# Substitutions in a minibinder against a muconolactone isomerase domain

The binder covers a mixed surface on a bacterial muconolactone isomerase domain-containing protein: a helical face bearing alanines and polar side chains, the neighbouring loops, and hydrophobic strand residues.

Target sequence: MDFFVTAAPGLTAEAEAYQAEEKQALNELRAEGVVSAAYVRTDGQGLVGIVHGTDLDDVKAHLARLPFVAHGYMAFDYVPIVPV

Starting binder, 93 residues: NNNSSKTPVGQLNNIVMDIINGKSKLSPEEVEKKAKELLKGTDAMDFLMLNMMKKLLKKKIKKTKDKEDKKAAKIARKLIKKRMKEIVKEAQQ

Backbone model:
């Protein structure tokens, strides 16, 4: 299943402690094919991405590997999508 | 914890948070020099962190009565805003 995911802006200064781990984890998720696209909104209003897994619970488990998600600095909304 | 980082964006965050908290020991000129160098090491994955710093500095500029803090905050915010525009421009090529 494929999902369009969004995260609202809301990082605090404390999230900086995990910035290097966040970059590493995102790169790993890209290499595994879990994240096929990742974008930052140029207006600063959040992140958007395209993610893949067997179902919603599987995709949530994958994104929970991101330190910002695991530590509560970021939360995603999930919209199931299909190719056209 | 917000006290230290080895990354350029983390070191910039420390400088910014010292200004925000009224604890900066850097002159506005020292802030300009350090921020310019650290911002060279930032990329698109730092964009939300840069935007957070920009917003906090805007609030500090409005609230502070300290002329040195205000000047330092204006310089840092201007440089961060410039870097954010550069990141977007580079990504659109």
């Amino acid at each position: 299943m494929d999902f369009f995911v969004t995260a609202a802006p809301g990082l605090t200064a404390e999230a900086e402690a995990y910035q290097a781990e966040e970059k590493q984890a995102l790169n790993e998720l890209r290499a595994e094919g879990v994240v096929s696209a990742a974008y930052v909104r140029t207006d600063g209003q959040g992140l958007v991405g395209i993610v893949h897994g067997t179902d919603l619970d599987d995709v949530k488990a994958h994104l929970a590997r991101l330190p910002f998600v695991a530590h509560g600095y970021m939360a995603f909304d999930y919209v199931p999508i299909v190719p056209v | 914890n917000n006290n230290s980082s080895k990354t350029p964006v983390g070191q910039l965050n420390n400088i910014v948070m010292d200004i925000i908290n009224g604890k900066s020991k850097l002159s506005p000129e020292e802030v300009e020099k350090k921020a310019k160098e650290l911002l060279k090491g930032t990329d698109a994955m730092d964009f939300l962190m840069l935007n957070m710093m920009k917003k906090l500095l805007k609030k500090k500029i409005k609230k502070t009565k300290d002329k040195e803090d205000k000047k330092a905050a204006k310089i840092a915010r201007k440089l961060i805003k410039k870097r954010m525009k550069e990141i977007v421009k580079e990504a659109q090529q």

All structures and outcomes here are model predictions, not experimental results. Each mutant is compared with the parent, the best design so far. Residues belong to the binder unless marked as the target's.

## Leu48 to His

Q: What does histidine do at position 48 in helix 4?

A: The modelled interface deteriorates. Leucine packs against target Val40, Gly46 and Leu47, whereas histidine meets target Pro9, Leu11 and Leu47. A polar ring probably suits this hydrophobic patch less well, and Leu48 stays.

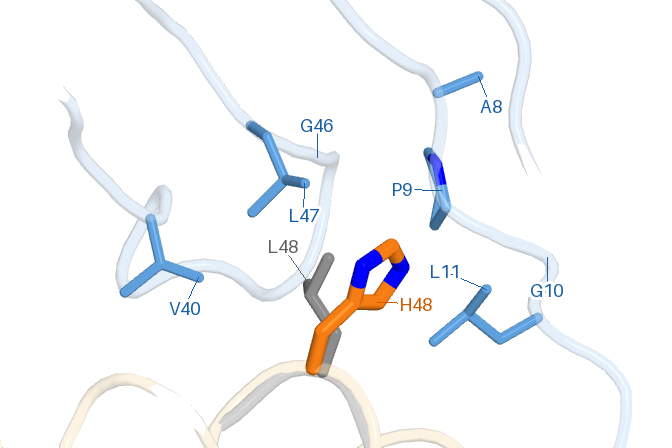
Leu48 (gray) to His (orange), with target residues including Pro9, Leu11, Val40 and Leu47 in blue. The close-ups each come from a single predicted structure, whose polar contacts are dashed; the text counts only contacts that most of the models share.

## Asn13 to Ser

Q: How does serine fare at position 13 in helix 2?

A: It improves the modelled interface and is carried forward. Position 13 still touches target Glu16 but loses its hydrogen bond to the target Ala13 backbone. The benefit may be indirect, since Thr7 now meets target Ala20 and Val9 meets target Gln19.

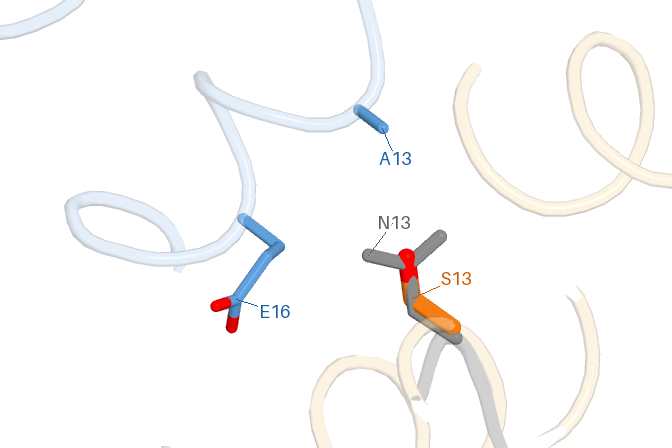
Asn13 to Ser, beside target Ala13 and Glu16.

## Asp43 to Tyr

Q: What if this loop aspartate becomes tyrosine?

A: The modelled interface deteriorates sharply. Aspartate forms a salt bridge with target Lys23, which neutral tyrosine cannot replace. That may be the cause, but the mutant cannot be placed reliably on the target.

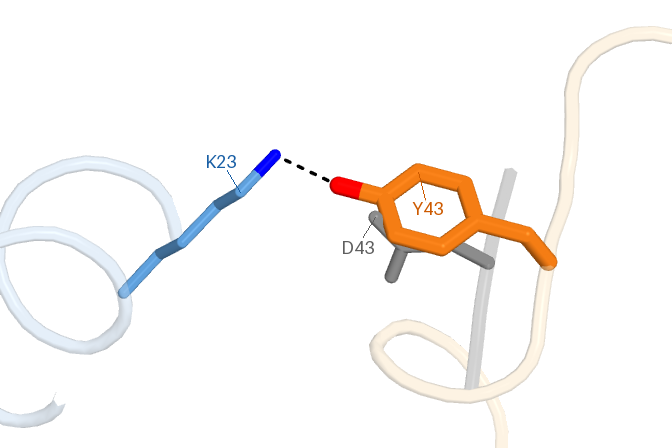
Asp43 to Tyr, beside target Lys23.

## Met52 to Tyr

Q: Does tyrosine suit position 52 in helix 4?

A: The modelled interface deteriorates. Tyrosine keeps methionine's contacts with target Thr12 and Ala13 and adds target Leu11, but Ser5 loses its hydrogen bond to target Glu16. The rigid ring may shift how the binder sits.

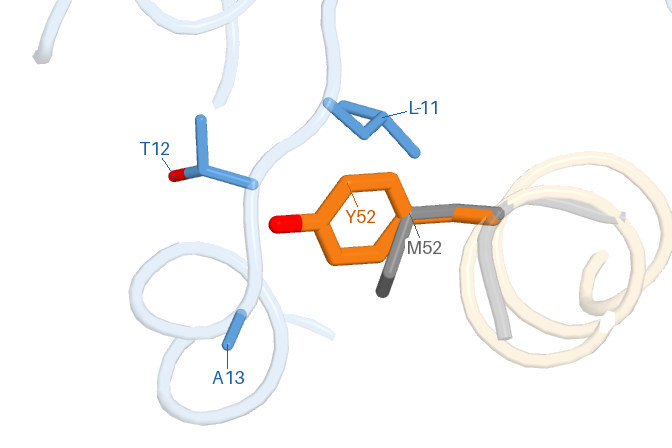
Met52 to Tyr, with target Leu11, Thr12 and Ala13.

## Val9 to Leu

Q: What follows from lengthening this side chain in helix 2?

A: The modelled interface improves, and Leu9 joins the parent. Valine touches target Gln19, while leucine also reaches target Glu16, probably covering the nonpolar stems of both. The Gly10 backbone gains a hydrogen bond to target Glu16 and Met49 meets target Leu11, although Thr7 leaves target Ala20.

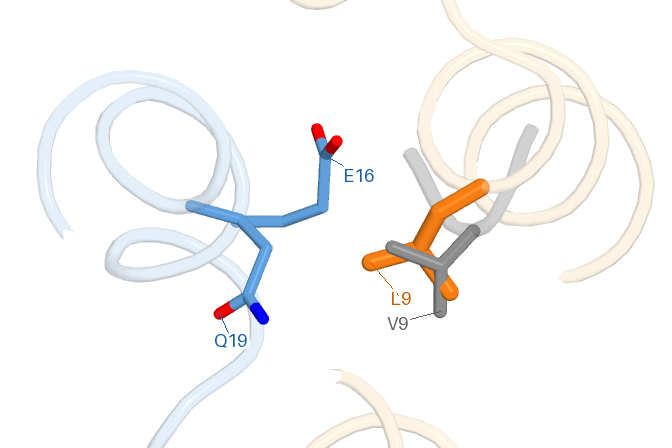
Val9 to Leu, with target Glu16 and Gln19.

## Met49 to Phe

Q: How does an aromatic ring fare here in helix 4?

A: The modelled interface deteriorates. Like methionine, phenylalanine touches target Leu11, Ala15 and Glu16, and it adds target Gln19 and Phe68. Those extra contacts do not explain the setback, though the ring may fit awkwardly.

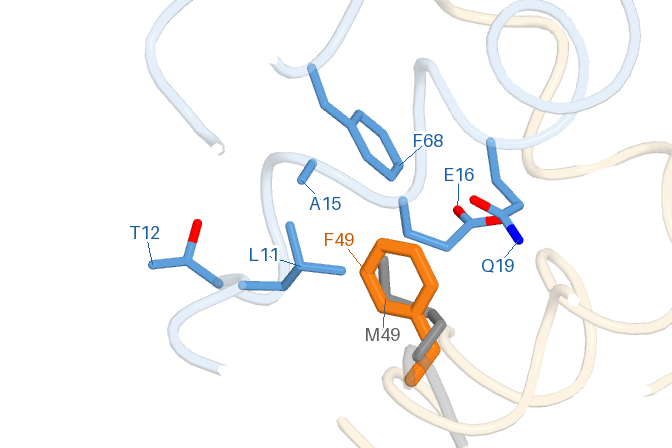
Met49 to Phe, near target Leu11, Gln19 and Phe68.

## Asn2 to Asp, Ala44 to Lys, Met45 to Phe

Q: What do these substitutions in helices 1 and 4 do?

A: Together they worsen the modelled interface. Phe45 retains methionine's contacts, and neither Asp2 nor Lys44 steadily touches the target. Leu48 loses its packing against target Gly44 and Gly46, but no single substitution can be blamed.

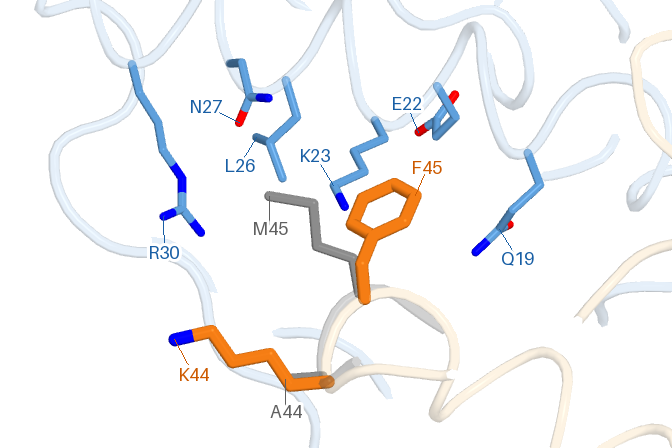
Met45 to Phe and Ala44 to Lys, with target Gln19, Lys23 and Leu26.

## Ser4 to Thr, Leu9 to Ile, Met45 to Gln

Q: How does this mutant of helices 1, 2 and 4 compare?

A: Its modelled interface deteriorates. Thr4 touches target Ala17 as serine does, and Gln45 trades packing against target Leu26 for a hydrogen bond to target Asn27. Ile9 only grazes target Glu16 and Gln19, and the Gly10 and Met49 contacts gained with leucine disappear, so shape at position 9 may contribute.

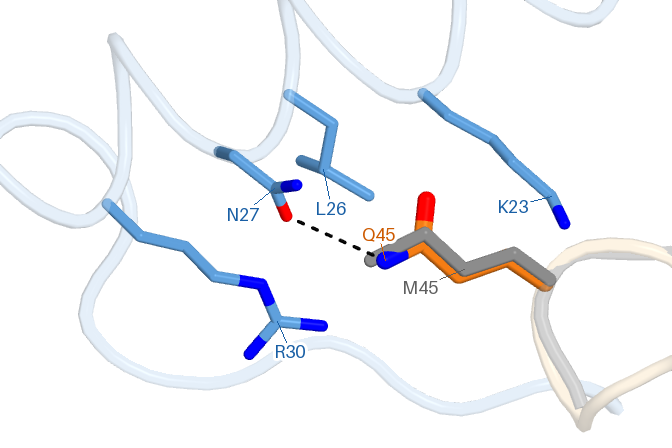
Met45 to Gln, with target Lys23, Leu26 and Asn27.

## Leu9 to Met, Met45 to Ile, Leu48 to Arg

Q: What comes of these changes in helices 2 and 4?

A: The modelled interface deteriorates greatly. Met9 scarcely meets target Glu16 and Gln19, and Ile45 loses target Leu26. Arg48 puts a charge among target Leu11, Val40 and Leu47, a plausible cost that this mutant does not isolate.

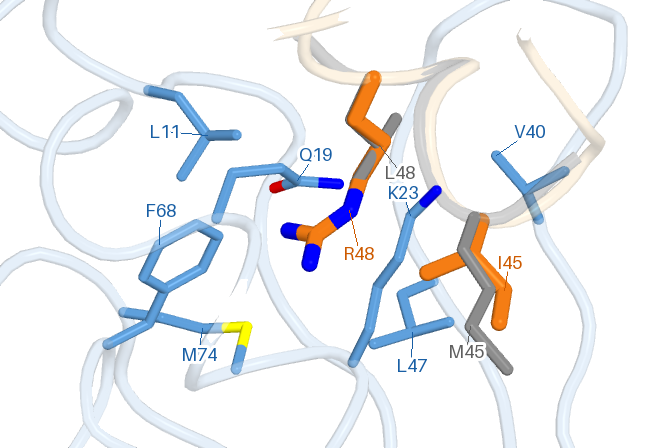
Leu48 to Arg and Met45 to Ile, with target Leu11, Lys23, Val40 and Leu47.

## Ala44 to Ile, Met49 to Ile, Ala72 to Ser

Q: What about isoleucines in helix 4 and serine in helix 5?

A: The modelled interface holds level, so the parent stays. Ile44 rests more fully against target Val40 and Ile49 adds target Gln19, while Leu48 loses target Gly46. Position 72 has no steady contact either way.

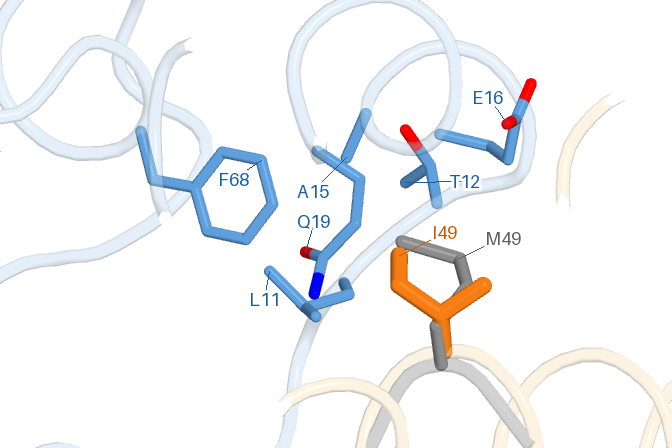
Met49 to Ile, near target Leu11, Glu16 and Gln19.

## Asn51 to His

Q: Does histidine suit position 51 in helix 4?

A: The modelled interface is about the same, and Asn51 stays. Histidine packs against target Gly44, which asparagine only brushes, but touching this loop brings no evident benefit.

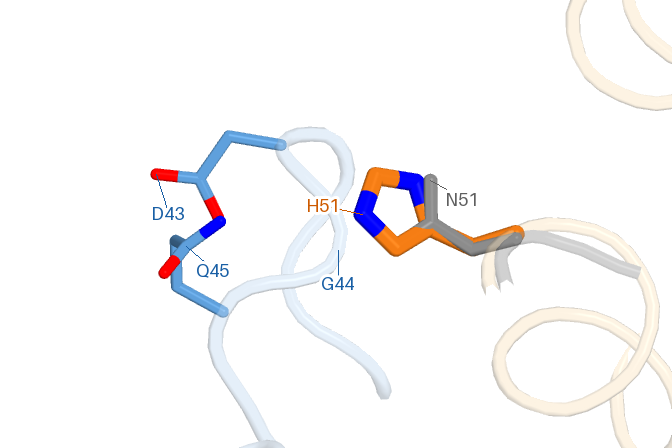
Asn51 to His, beside target Asp43, Gly44 and Gln45.

## Leu9 to Tyr, Asn51 to Asp, Leu56 to Met

Q: How does this combination in helices 2 and 4 fare?

A: The modelled interface deteriorates markedly. Tyr9 still meets target Glu16 and Gln19, Asp51 grazes target Gly44, and Met56 newly reaches target Ala13. Gly10 loses its hydrogen bond to target Glu16, but the contacts do not readily explain so large a decline.

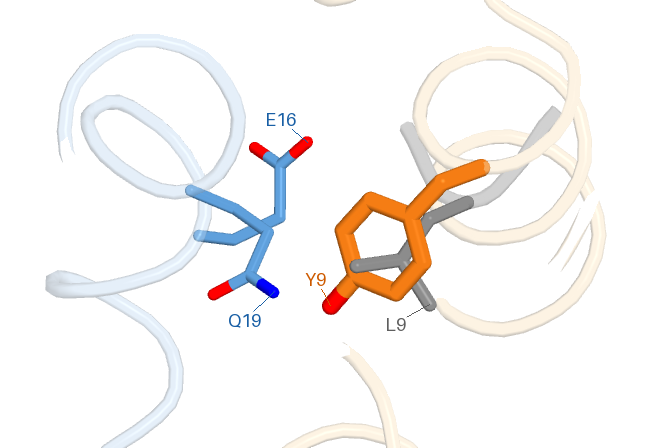
Leu9 to Tyr, with target Glu16 and Gln19.

## Asn1 to Ser, Ser13 to Phe, Met49 to Ile

Q: What happens when the first residue changes along with helices 2 and 4?

A: The modelled interface improves, and all three substitutions are carried forward. Ser1 gains a backbone-to-backbone hydrogen bond with target Ala17. Phe13 covers target Ala13 as well as Glu16, plausibly burying more nonpolar surface. Ile49 exchanges target Ala15 for Gln19, Leu48 exchanges target Gly46 for Leu11, and Gly10 loses its hydrogen bond. Credit belongs to the combination.

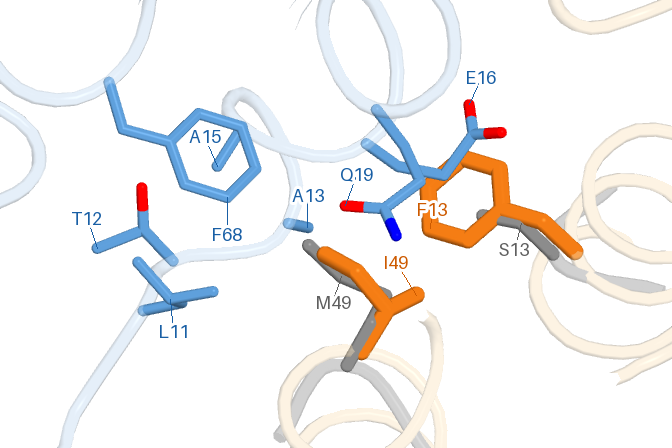
Met49 to Ile and Ser13 to Phe, with target Leu11, Ala13, Glu16 and Gln19.

## Met45 to Gln

Q: What does this helix 4 substitution do alone?

A: It leaves the modelled interface about level, and Met45 stays. Both residues touch target Lys23 and hydrogen-bond through their backbone to target Gln19. Glutamine loses target Leu26, perhaps offset by its hydrogen bond to target Asn27 and one from Asn51 to the target Gly44 backbone.

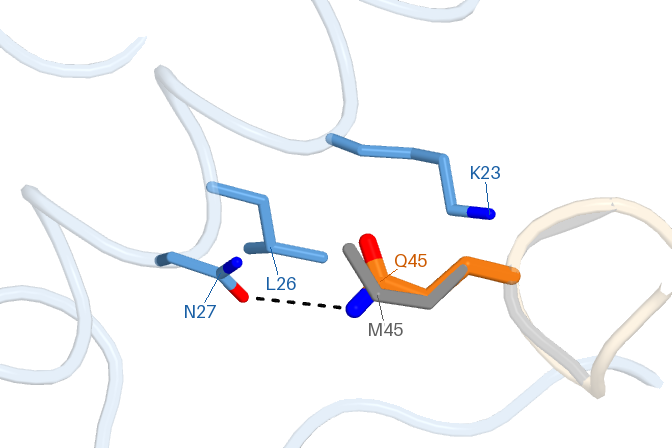
Met45 to Gln, beside target Lys23, Leu26 and Asn27.

## Glu68 to Lys

Q: Does reversing this charge in helix 5 matter?

A: The modelled interface hardly changes, probably because neither residue steadily touches the target. The parent stays.

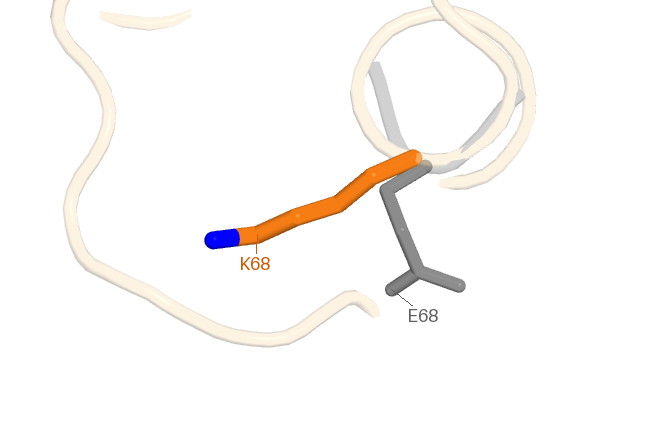
Glu68 to Lys, with no target residue close enough to draw.

## Met45 to Gln, Phe47 to Leu, Asp66 to Ser

Q: What results from these changes in helix 4 and a loop?

A: The modelled interface is much the same, and none is kept. Leu47 retains target Val40 but loses target Thr42, Gln45 loses target Leu26, and Leu48 regains target Gly46. Position 66 remains without steady contact.

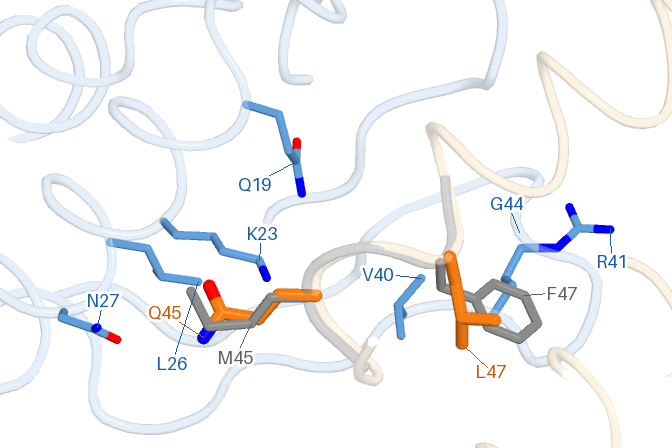
Met45 to Gln and Phe47 to Leu, with target Gln19, Lys23 and Val40.

## Ser5 to Asp

Q: How does a negative charge fare here in helix 1?

A: The modelled interface holds steady, and Ser5 stays. In this parent serine has no lasting target contact, and aspartate gains none.

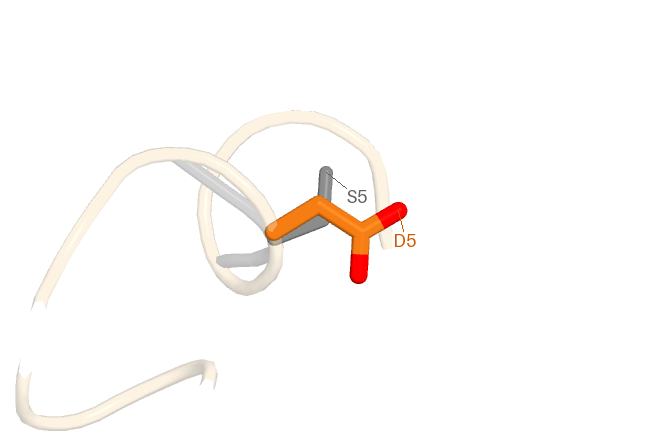
Ser5 to Asp, with no target residue near enough to show.

## Leu9 to Ala

Q: What follows from shortening this side chain in helix 2?

A: The modelled interface deteriorates. Leucine rests against target Gln19, whereas alanine merely brushes target Glu16, suggesting that this position needs reach.

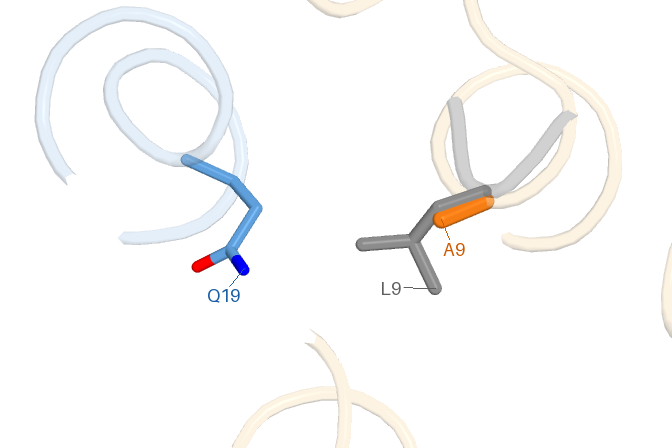
Leu9 to Ala, beside target Gln19.

## Glu37 to Lys, Met45 to Gln, Ile87 to Leu

Q: How does this mutant of helices 3, 4 and 5 compare?

A: Its modelled interface is comparable, so the parent stays. Positions 37 and 87 make no steady target contact. Gln45 again loses target Leu26, while Phe47, Leu48 and Ile49 add packing without net benefit.

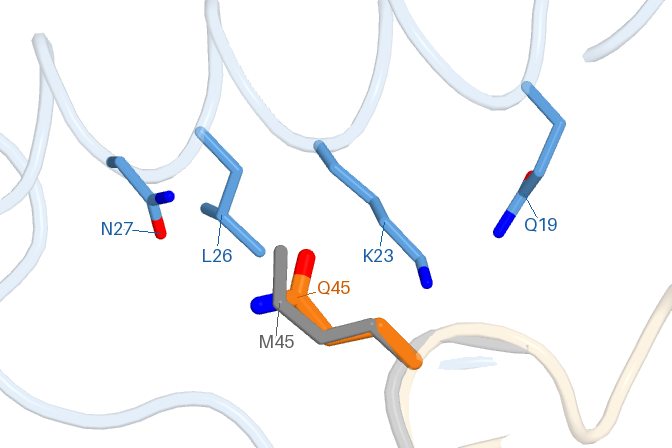
Met45 to Gln, with target Gln19, Lys23, Leu26 and Asn27.

## Asn1 to Ser, Val9 to Leu, Asn13 to Phe, Met49 to Ile

The best design carries these four substitutions. Its modelled interface is confidently predicted and greatly improved over the start.

Final sequence: SNNSSKTPLGQLFNIVMDIINGKSKLSPEEVEKKAKELLKGTDAMDFLILNMMKKLLKKKIKKTKDKEDKKAAKIARKLIKKRMKEIVKEAQQ

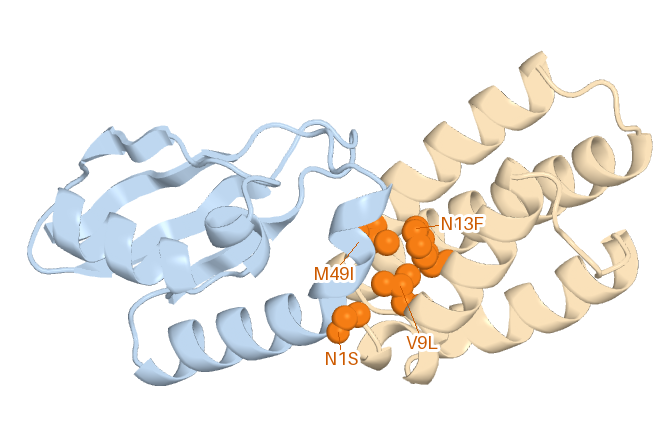
The final complex, with the target pale blue, the binder pale orange and the substituted side chains as orange spheres.

## What this target wants from a binder

The predictions favor a hydrophobic centre on helix 4: Leu48 against target Leu11, Val40 and Leu47, supported by Phe47, isoleucine or methionine at 49, and Met52. Beside it, Asp43 and Asp46 form salt bridges with target Lys23, while Asp46 and the backbone of position 45 hydrogen-bond to target Gln19. Position 45 accepts methionine or glutamine.

On helix 2, they favor leucine at 9 against target Gln19 and, in the combination tried, phenylalanine at 13 over target Ala13 and Glu16.

They disfavor polar or charged residues at 48, tyrosine in place of Asp43, the aromatic rings tried at 49 and 52, and short side chains at 9, and they do not reliably reward extra contacts alone.